A minibinder on the face of a bacterial iron-sulfur protein

The binder in this case covers a mixed surface, mostly loop, where greasy side chains sit among positively charged ones and stretches of backbone lie open to hydrogen bonding. That surface belongs to a 2Fe-2S ferredoxin-type iron-sulfur binding domain protein from Bacteria, one of a family whose cysteines hold an iron-sulfur cluster that carries electrons. Structures and outcomes alike are computed, by scoring modelled interfaces, and none has been measured.

Target sequence, possibly one domain of a longer protein: MKKLITLNINGQEFDLAVSPRDLLVDVIRRKVGLTGTKKGCGQGDCGACTVLMDGRPILSCLTLAVACQGRRIQTIEGLSEGDKLHPIQESFVEHGAVQCGFCTPGMILSAKALLDRNPHPSEEEIKLGIAGNLCRCTGYKKIVESIAGAAEKMAEGEG

Starting binder, 89 residues: GPKKSLEAQLEFVDILEKDPSEKTAIKLLKAIVKMFDDKYIKKSQIDALLDFVLDFRKDAKIDEKKFRKKMKKELKKLTGDEELISIFN

Modelled complex:
Amino acid sequence: MKKLITLNINGQEFDLAVSPRDLLVDVIRRKVGLTGTKKGCGQGDCGACTVLMDGRPILSCLTLAVACQGRRIQTIEGLSEGDKLHPIQESFVEHGAVQCGFCTPGMILSAKALLDRNPHPSEEEIKLGIAGNLCRCTGYKKIVESIAGAAEKMAEGEG
Amino acid sequence: GPKKSLEAQLEFVDILEKDPSEKTAIKLLKAIVKMFDDKYIKKSQIDALLDFVLDFRKDAKIDEKKFRKKMKKELKKLTGDEELISIFN
């Protein structure tokens, strides 16, 4: 059975025909064509599928698309503006926190949710904010440094 | 947690596809309250489960206002949590 739904993804509305069983990650990747969201373990263990729903991190591989009606979904594609990287993305590149890139979209979005609510996080608060995201390719020290550096960039931009 | 909530929603799809009746929706409401009382889900997950049941019934010929009123009445029989009951307003 297919249901007609409207999803708001990165500020744009998409009218989609979905099964009531379709996972958000699969709809984003396959029906909308936004492949920056990665489908990792599919079990909630790795966090690679993290997107933001109403500003909070969610596991898109454990979320039904029909349950996201009326919510605002943000993926990694919606973070940059045109050709300009978000300060978080810049900081990850500058600190060498990008290796294979598979964990990076989920990690960056978790960091965005953290920094939006806590602009000056301690190291421990950074570690807690990304505890749901695993990365085997990149050292967590570099990821933590990238998030701290991003916080400084965003604070300077505020003036 | 989120895996348990997803498993419940998938089971609810199977049940509602076989019998989308109001009686079935009331049974699912009771199951949702029990999952909350047993600590399998949190309040933040209840909204999604209830919206799923209501949205699935949209394809049936029902008066949504009358259905919400009845579900609120059934929920009051199951719990005294006023915040939970207000989800149906």
């Amino acid at each position: 059975m297919k249901k007609l739904i409207t999803l708001n993804i990165n500020g744009q509305e998409f009218d989609l025909a979905v099964s009531p069983r379709d996972l958000l990650v699969d709809v984003i990747r396959r029906k909308v064509g936004l492949t920056g969201t990665k489908k990792g373990c599919g079990q909630g263990d790795c966090g690679a599928c993290t997107v933001l729903m109403d500003g909070r991190p969610i596991l898109s591989c454990l979320t039904l698309a029909v349950a996201c009606q009326g919510r605002r979904i943000q993926t990694i594609e919606g973070l940059s503006e045109g050709d300009k990287l978000h300060p978080i993305q810049e900081s990850f590149v500058e600190h060498g926190a990008v290796q294979c890139g598979f964990c990076t979209p989920g990690m960056i979005l978790s960091a965005k949710a953290l920094l939006d609510r806590n602009p000056h996080p301690s190291e421990e608060e950074i570690k807690l904010g990304i505890a749901g995201n695993l990365c085997r390719c990149t050292g967590y020290k570099k990821i933590v440094e990238s998030i701290a550096g991003a916080a400084e960039k965003m604070a300077e931009g505020e003036g | 947690g989120p895996k348990k909530s997803l498993e419940a929603q998938l089971e609810f799809v199977d049940i509602l596809e076989k019998d989308p009746s109001e009686k079935t929706a009331i049974k699912l409401l009771k199951a949702i309250v029990k999952m909350f009382d047993d600590k399998y889900i949190k309040k933040s997950q209840i909204d999604a489960l209830l919206d799923f049941v209501l949205d699935f019934r949209k394809d049936a010929k029902i008066d949504e206002k009358k259905f919400r009123k009845k579900m609120k009445k059934e929920l009051k029989k199951l719990t005294g949590d006023e915040e939970l009951i207000s989800i149906f307003n």

On the target, the greasy part of the site includes L23, M53, I58, L59, L62, L64, V66 and A67. The positive charges are K3, R21, R56 and R71, and G44 and T63 lie in loops. The binder is helical. Its helix 1 and helix 3 both carry positions examined below, as does the loop just before helix 3. The starting binder has no dependable modelled placement, so its own contacts cannot be described.

The first candidate carries K42P in the loop, with S44V and D47E in helix 3. What the old residues touch is unknown. Taken together, these mutations are predicted to favor binding strongly, and the candidate becomes the parent. In the new model P42 rests against the target's I58, V44 against M53 and R56, and E47 forms a salt bridge with R71. Glutamate keeps aspartate's charge on a longer side chain, which may help it reach that arginine.

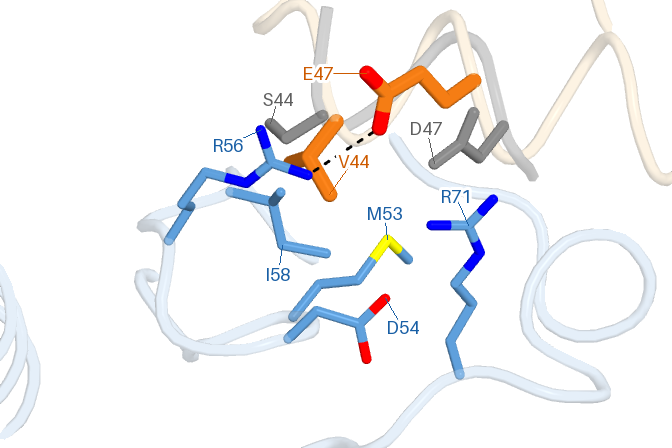
S44V and D47E near the target's M53, R56 and R71, with the old side chains gray, the new ones orange, the target's residues blue, and the old binder laid onto the new pose. These views use one predicted model apiece and draw its polar contacts as dashes; the description keeps to bonds found in a majority of the models.

The next candidate combines E17Y in helix 1 with V44D and Q45V in helix 3. In the parent, E17 only grazes the target's P20, and V44 sits against M53 and R56. Q45 hydrogen-bonds to the backbone of L62 and to T63, which it also packs against. With these changes made, the binder is predicted to grip the target far more loosely than the parent does, so the parent stands. The model no longer gives a reliable placement. One likely factor is that valine's side chain cannot replace the hydrogen bonds of Q45.

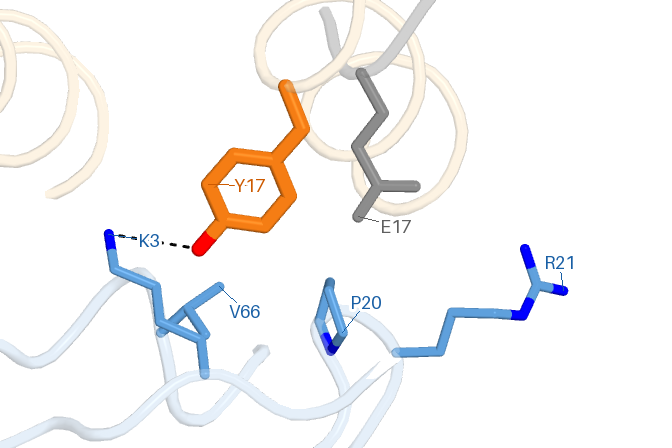
E17Y near the target's P20 and R21.

P2K, at the start of helix 1, is now paired with Y40S in the loop. P2 makes only glancing contact with the target's Q43, G44 and L62, and Y40 has no steady contact. In terms of binding, the pair is a predicted improvement over the parent, and both mutations are carried forward. K2 now hydrogen-bonds to the backbone of G44 and lies against that glycine, whereas S40 still touches nothing steadily. Lysine offers a hydrogen-bonding group that proline's side chain lacks, a plausible source of the gain.

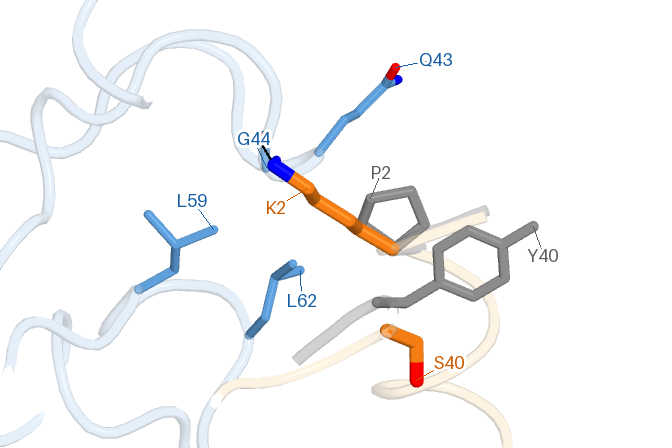
P2K and Y40S, with the target's Q43, G44 and L62.

Another candidate makes P42D and V44A. In the parent, P42 covers the target's I58 and V44 covers M53 and R56. As a pair, these mutations appear in the predictions to disfavor binding strongly, and the parent is kept. No trustworthy pose remains from which to read new contacts. Both changes give up greasy surface, one for a charge and the other for a smaller side chain, which probably weakens the fit.

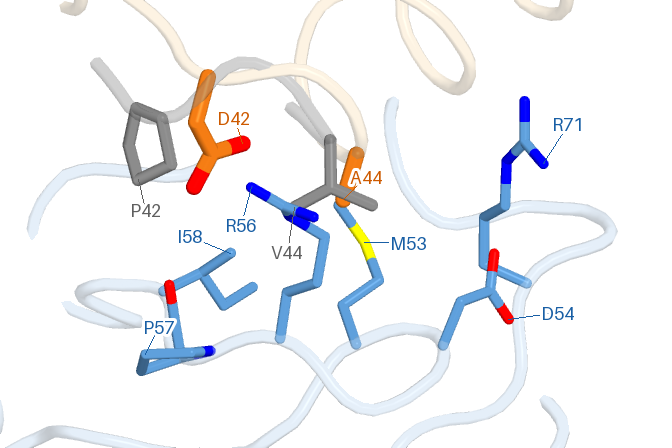
V44A and P42D near the target's M53, R56 and I58.

P42R, A48V and D51Q come next. P42 touches the target's I58, A48 touches M53 and R71, and D51 forms a salt bridge with R71. Once the three are in place, the binder is expected to hold the target far more loosely than the parent does, and none is kept. R42 finds no steady partner and V48 keeps only M53. Q51 still packs against R71 and hydrogen-bonds to the backbone of Q69, but Q45 loses its hydrogen bonds. Neutral glutamine cannot pair with R71's charge as aspartate does, which may be part of the cost.

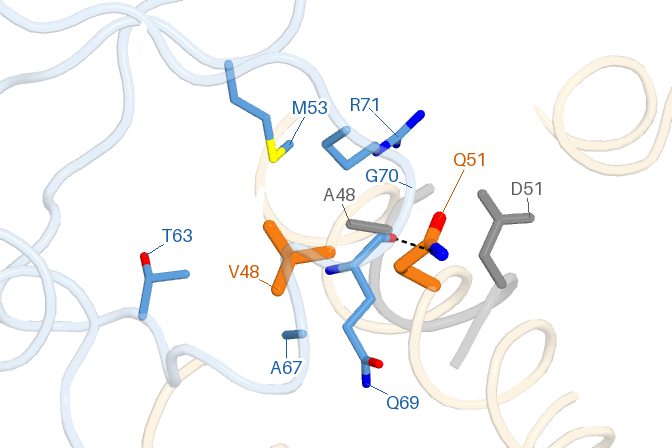
A48V and D51Q near the target's M53, Q69 and R71.

In helix 1, L6M is joined by E17D. L6 nestles among the target's L23, L62 and L64, while E17 forms a salt bridge with R21. In terms of binding, the pair is predicted to be a large step backward from the parent, which is retained. The modelled placement is lost, so neither new side chain can be assigned a contact. D17 keeps the negative charge but is shorter, and may fall short of R21.

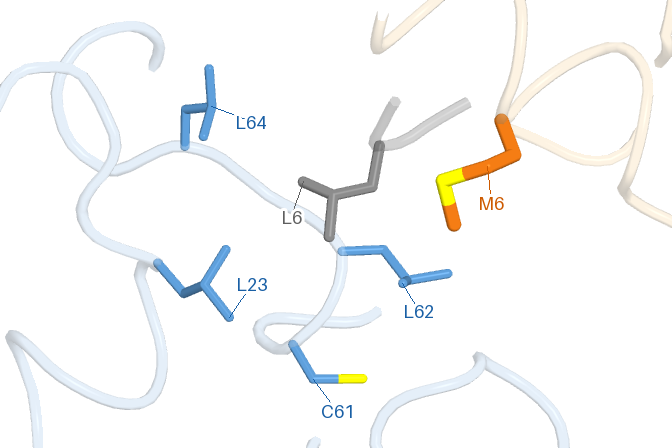
L6M near the target's L23, L62 and L64, with the variant laid onto the earlier design's pose.

Two more helix 1 mutations, K2F and L10H, form the next candidate. K2 hydrogen-bonds to the backbone of the target's G44, and L10 lies against R21 and L64. The two together appear, by prediction, to disfavor binding strongly, and the parent is unchanged. F2 actually spreads over Q43, G44, L59 and L62, but H10 has no steady contact. Swapping a greasy leucine for a more polar ring probably costs packing that the extra contacts of F2 do not repay.

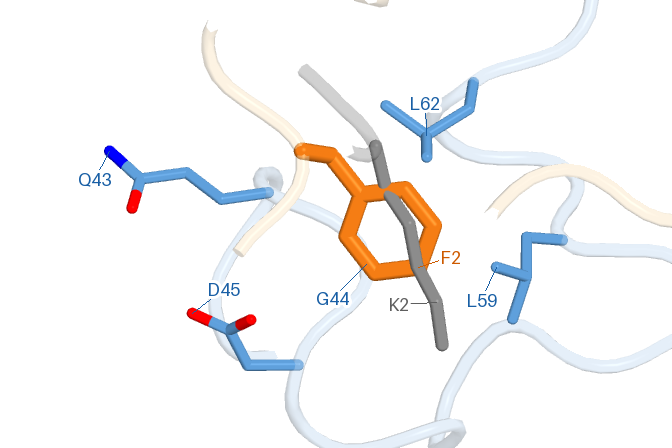
K2F near the target's Q43, G44, L59 and L62.

V44L and E47L are tried in helix 3. V44 packs against the target's M53 and R56, while E47 meets R71 through both a salt bridge and a hydrogen bond from its own backbone. With both leucines in place, the binder is predicted to grip far more loosely than the parent does, and the parent remains. L44 keeps its neighbors and adds I58, yet L47 only brushes R71. Leucine has no charge to offer the arginine, a likely reason for the loss.

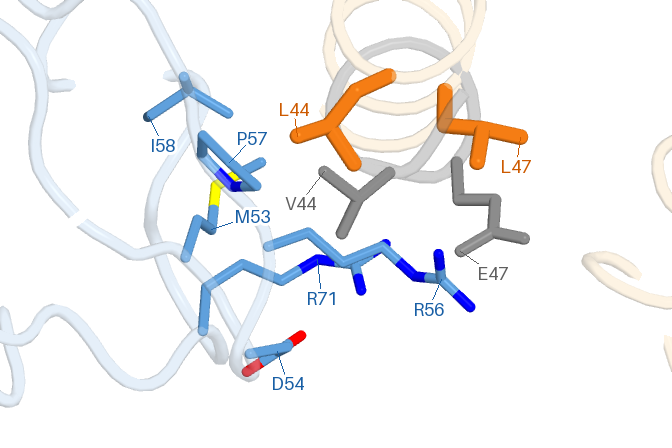
V44L and E47L near the target's M53, R56, I58 and R71.

The following candidate holds L6Q, A48I and F52M. L6 sits among the target's L23, L62 and L64, A48 lies against M53 and R71, and F52 covers V66 and A67. In terms of binding, the trio is modelled as a large step backward from the parent, and is dropped. There is no firm pose to interpret. Q6 would put a polar group among leucines, which is probably unfavorable.

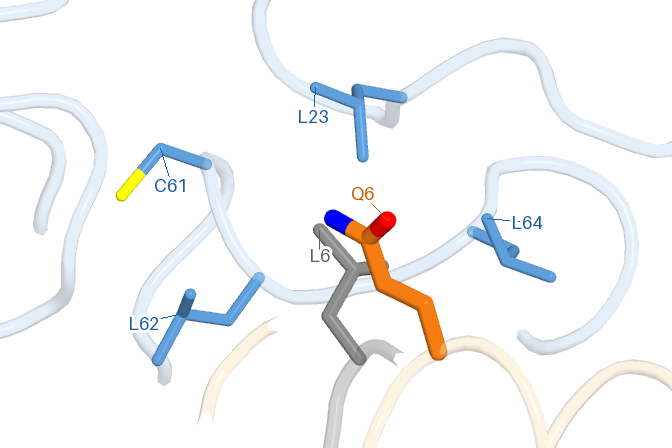
L6Q near the target's L23, L62 and L64.

Q9N in helix 1 is combined with E47W in helix 3. Q9 hydrogen-bonds to the backbone of the target's L62 and packs against L64, and E47 holds R71 as before. Taken jointly, these mutations appear in the predictions to disfavor binding strongly, so the parent is kept. The model cannot place the binder with confidence. Tryptophan lacks the negative charge that pairs with R71, which may contribute.

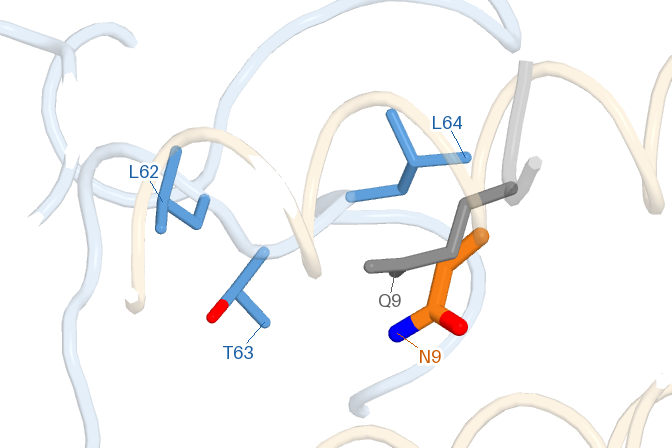
Q9N near the target's L62, T63 and L64, with the variant laid onto the earlier design's pose.

Position 9 changes again in Q9L, alongside D59P near the end of helix 3. Q9 has the contacts just described, and D59 barely reaches the target's K3. Once both are made, the binder is expected to grip far more loosely than the parent does, and neither is adopted. L9 packs against L62 and L64, P59 has no steady contact, and E47 loses its hold on R71. Leucine fills space but cannot make glutamine's hydrogen bond, a probable part of the problem.

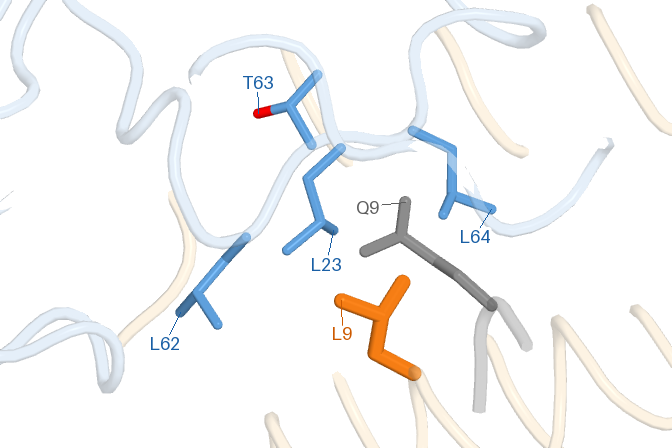
Q9L near the target's L62, T63 and L64.

L6I and Q45R are next. L6 lies among the target's L23, L62 and L64, and Q45 hydrogen-bonds to T63 and to the backbone of L62. In terms of binding, the combination is predicted to fall far behind the parent, which stays in place. No dependable pose survives. Arginine is longer than glutamine and charged, so it may not fit where the neutral side chain did.

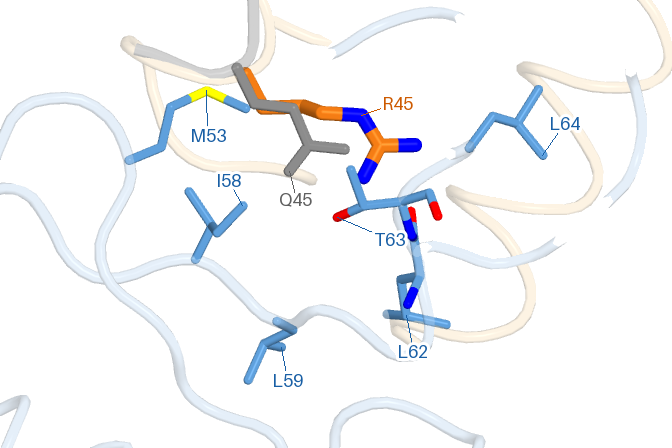
Q45R near the target's L62, T63 and I58, with the variant laid onto the earlier design's pose.

Q45H now appears with L49M, both in helix 3. Q45 makes the same hydrogen bonds to the target's L62 and T63, and L49 just grazes A67. The two appear, by prediction, to disfavor binding strongly, and the parent is retained. The modelled interface is again too uncertain to read. Histidine can hydrogen-bond, but its ring is shaped differently from glutamine's flexible chain and may not recover the same contacts.

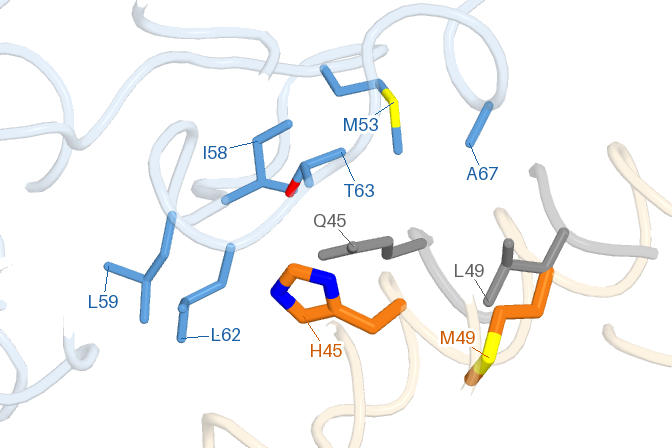
Q45H and L49M near the target's L62, T63 and A67.

F12M in helix 1 and D37K in helix 2 lie away from the target, and neither old residue has a steady contact. With both made, the binder is predicted to grip the target more tightly than the parent does, so both are carried forward. M12 and K37 do not touch the target steadily either. The contacts do not explain the gain.

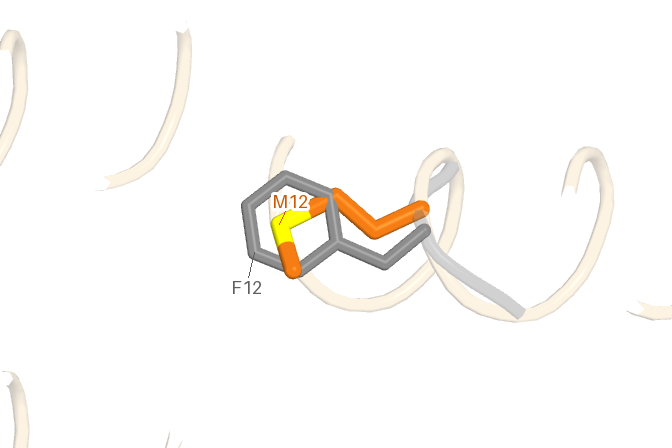
F12M, with no target residue close enough to be drawn.

Three mutations follow: L6V, Q9V and E47H. L6 packs against the target's L23 and L62, Q9 hydrogen-bonds to the backbone of L62, and E47 pairs with R71. In terms of binding, the set is predicted to be a large step backward from the parent, and is not kept. V6 retains only L62, V9 barely meets L64, and H47 keeps a hydrogen bond to R71 but no salt bridge. Valine is smaller than leucine and cannot hydrogen-bond through its side chain as glutamine does, so both helix 1 changes plausibly cost contact.

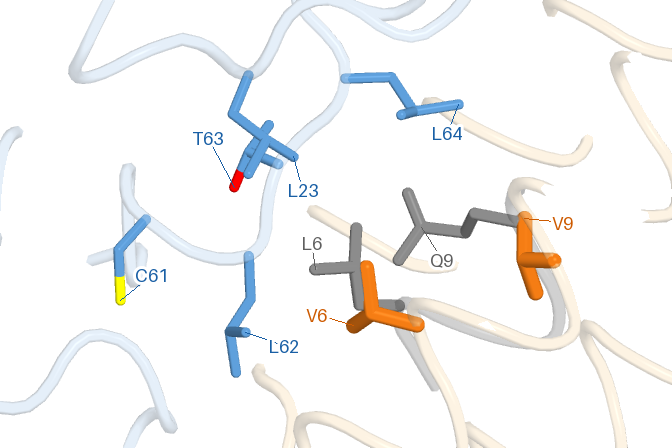
L6V and Q9V near the target's L23, L62 and L64.

I15K in helix 1 and A25P in helix 2 replace residues with no steady target contact. Together they appear, by prediction, to be binding-neutral, and the parent is left as it was. K15 and P25 also touch nothing steadily. Elsewhere, E17 gains a salt bridge with the target's R21, while K2 loses its hydrogen bond to G44 and D59 its salt bridge with K3. These shifts may roughly cancel.

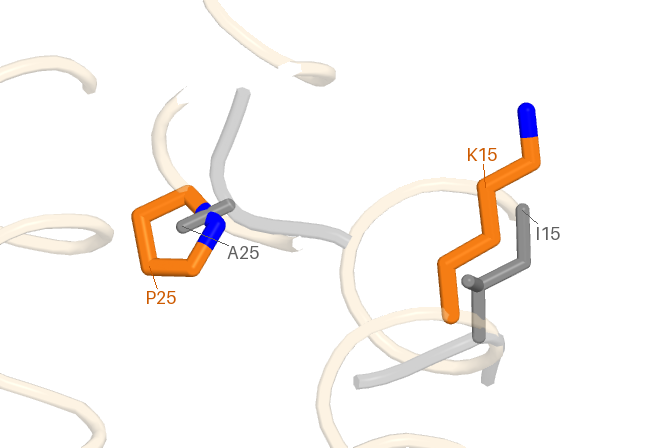
I15K and A25P, with no target residue close enough to be drawn.

The last candidate contains D14Q, P42F and Q45L. D14 forms a salt bridge with the target's R21, P42 covers I58, and Q45 hydrogen-bonds to T63 and the backbone of L62. Once these are made, the binder is predicted to hold the target far more loosely than the parent does, and the parent stands. The model offers no reliable placement. Q14 lacks the charge to pair with R21, and L45 cannot hydrogen-bond through its side chain, so lost polar contacts are a likely factor.

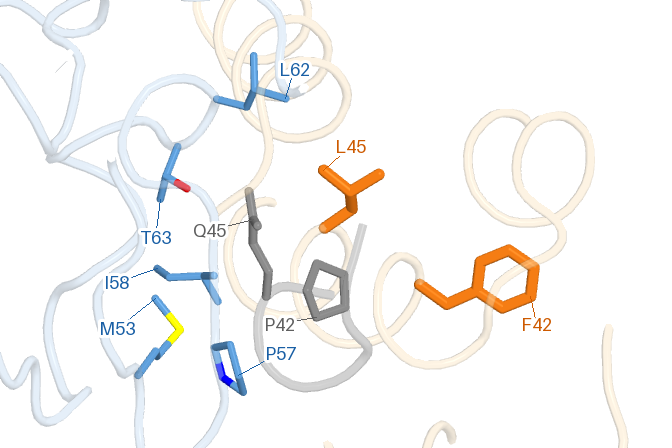
Q45L and P42F near the target's I58, L62 and T63, with the variant laid onto the earlier design's pose.

The overall best is therefore the candidate that added F12M and D37K to K42P, S44V, D47E, P2K and Y40S. It is predicted to bind far better than the starting binder, through a confidently modelled interface.

Final binder: GKKKSLEAQLEMVDILEKDPSEKTAIKLLKAIVKMFKDKSIPKVQIEALLDFVLDFRKDAKIDEKKFRKKMKKELKKLTGDEELISIFN

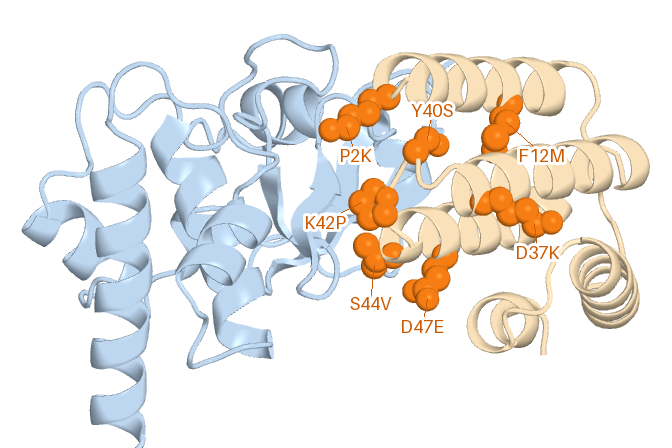
The whole final complex, with the target pale blue, the binder pale orange, and the side chains that differ from the start shown as orange spheres.

What this target wants, as far as the predictions go, is a binder that matches grease with grease and arginine with acid. Every candidate combined mutations, so the lessons for single positions remain tentative. In helix 1, the predictions favor leucine at 6, where methionine, glutamine, isoleucine and valine all came in losing sets, and leucine at 10 against R21 and L64. They favor glutamine at 9, long enough to reach L62's backbone and still pack on L64; asparagine, leucine and valine fared poorly there. Lysine at 2 suits the backbone of G44, and an acid at 14 suits R21.

In the loop, proline at 42 sits well on I58, while aspartate, arginine and phenylalanine all appeared in losing sets. In helix 3, valine at 44 suits M53 and R56 better than the aspartate, alanine or leucine combinations did. Position 45 favors a neutral glutamine for L62 and T63, over valine, arginine, histidine or leucine. Glutamate at 47 and aspartate at 51 answer R71, small alanine at 48 fits beside M53, and phenylalanine at 52 covers V66 and A67. The things to avoid are uncharged partners for R71, greasy replacements for the hydrogen-bonding glutamines, and the assumption that more packing means better binding: F2 and L44 both gained contacts within candidates predicted to be far worse.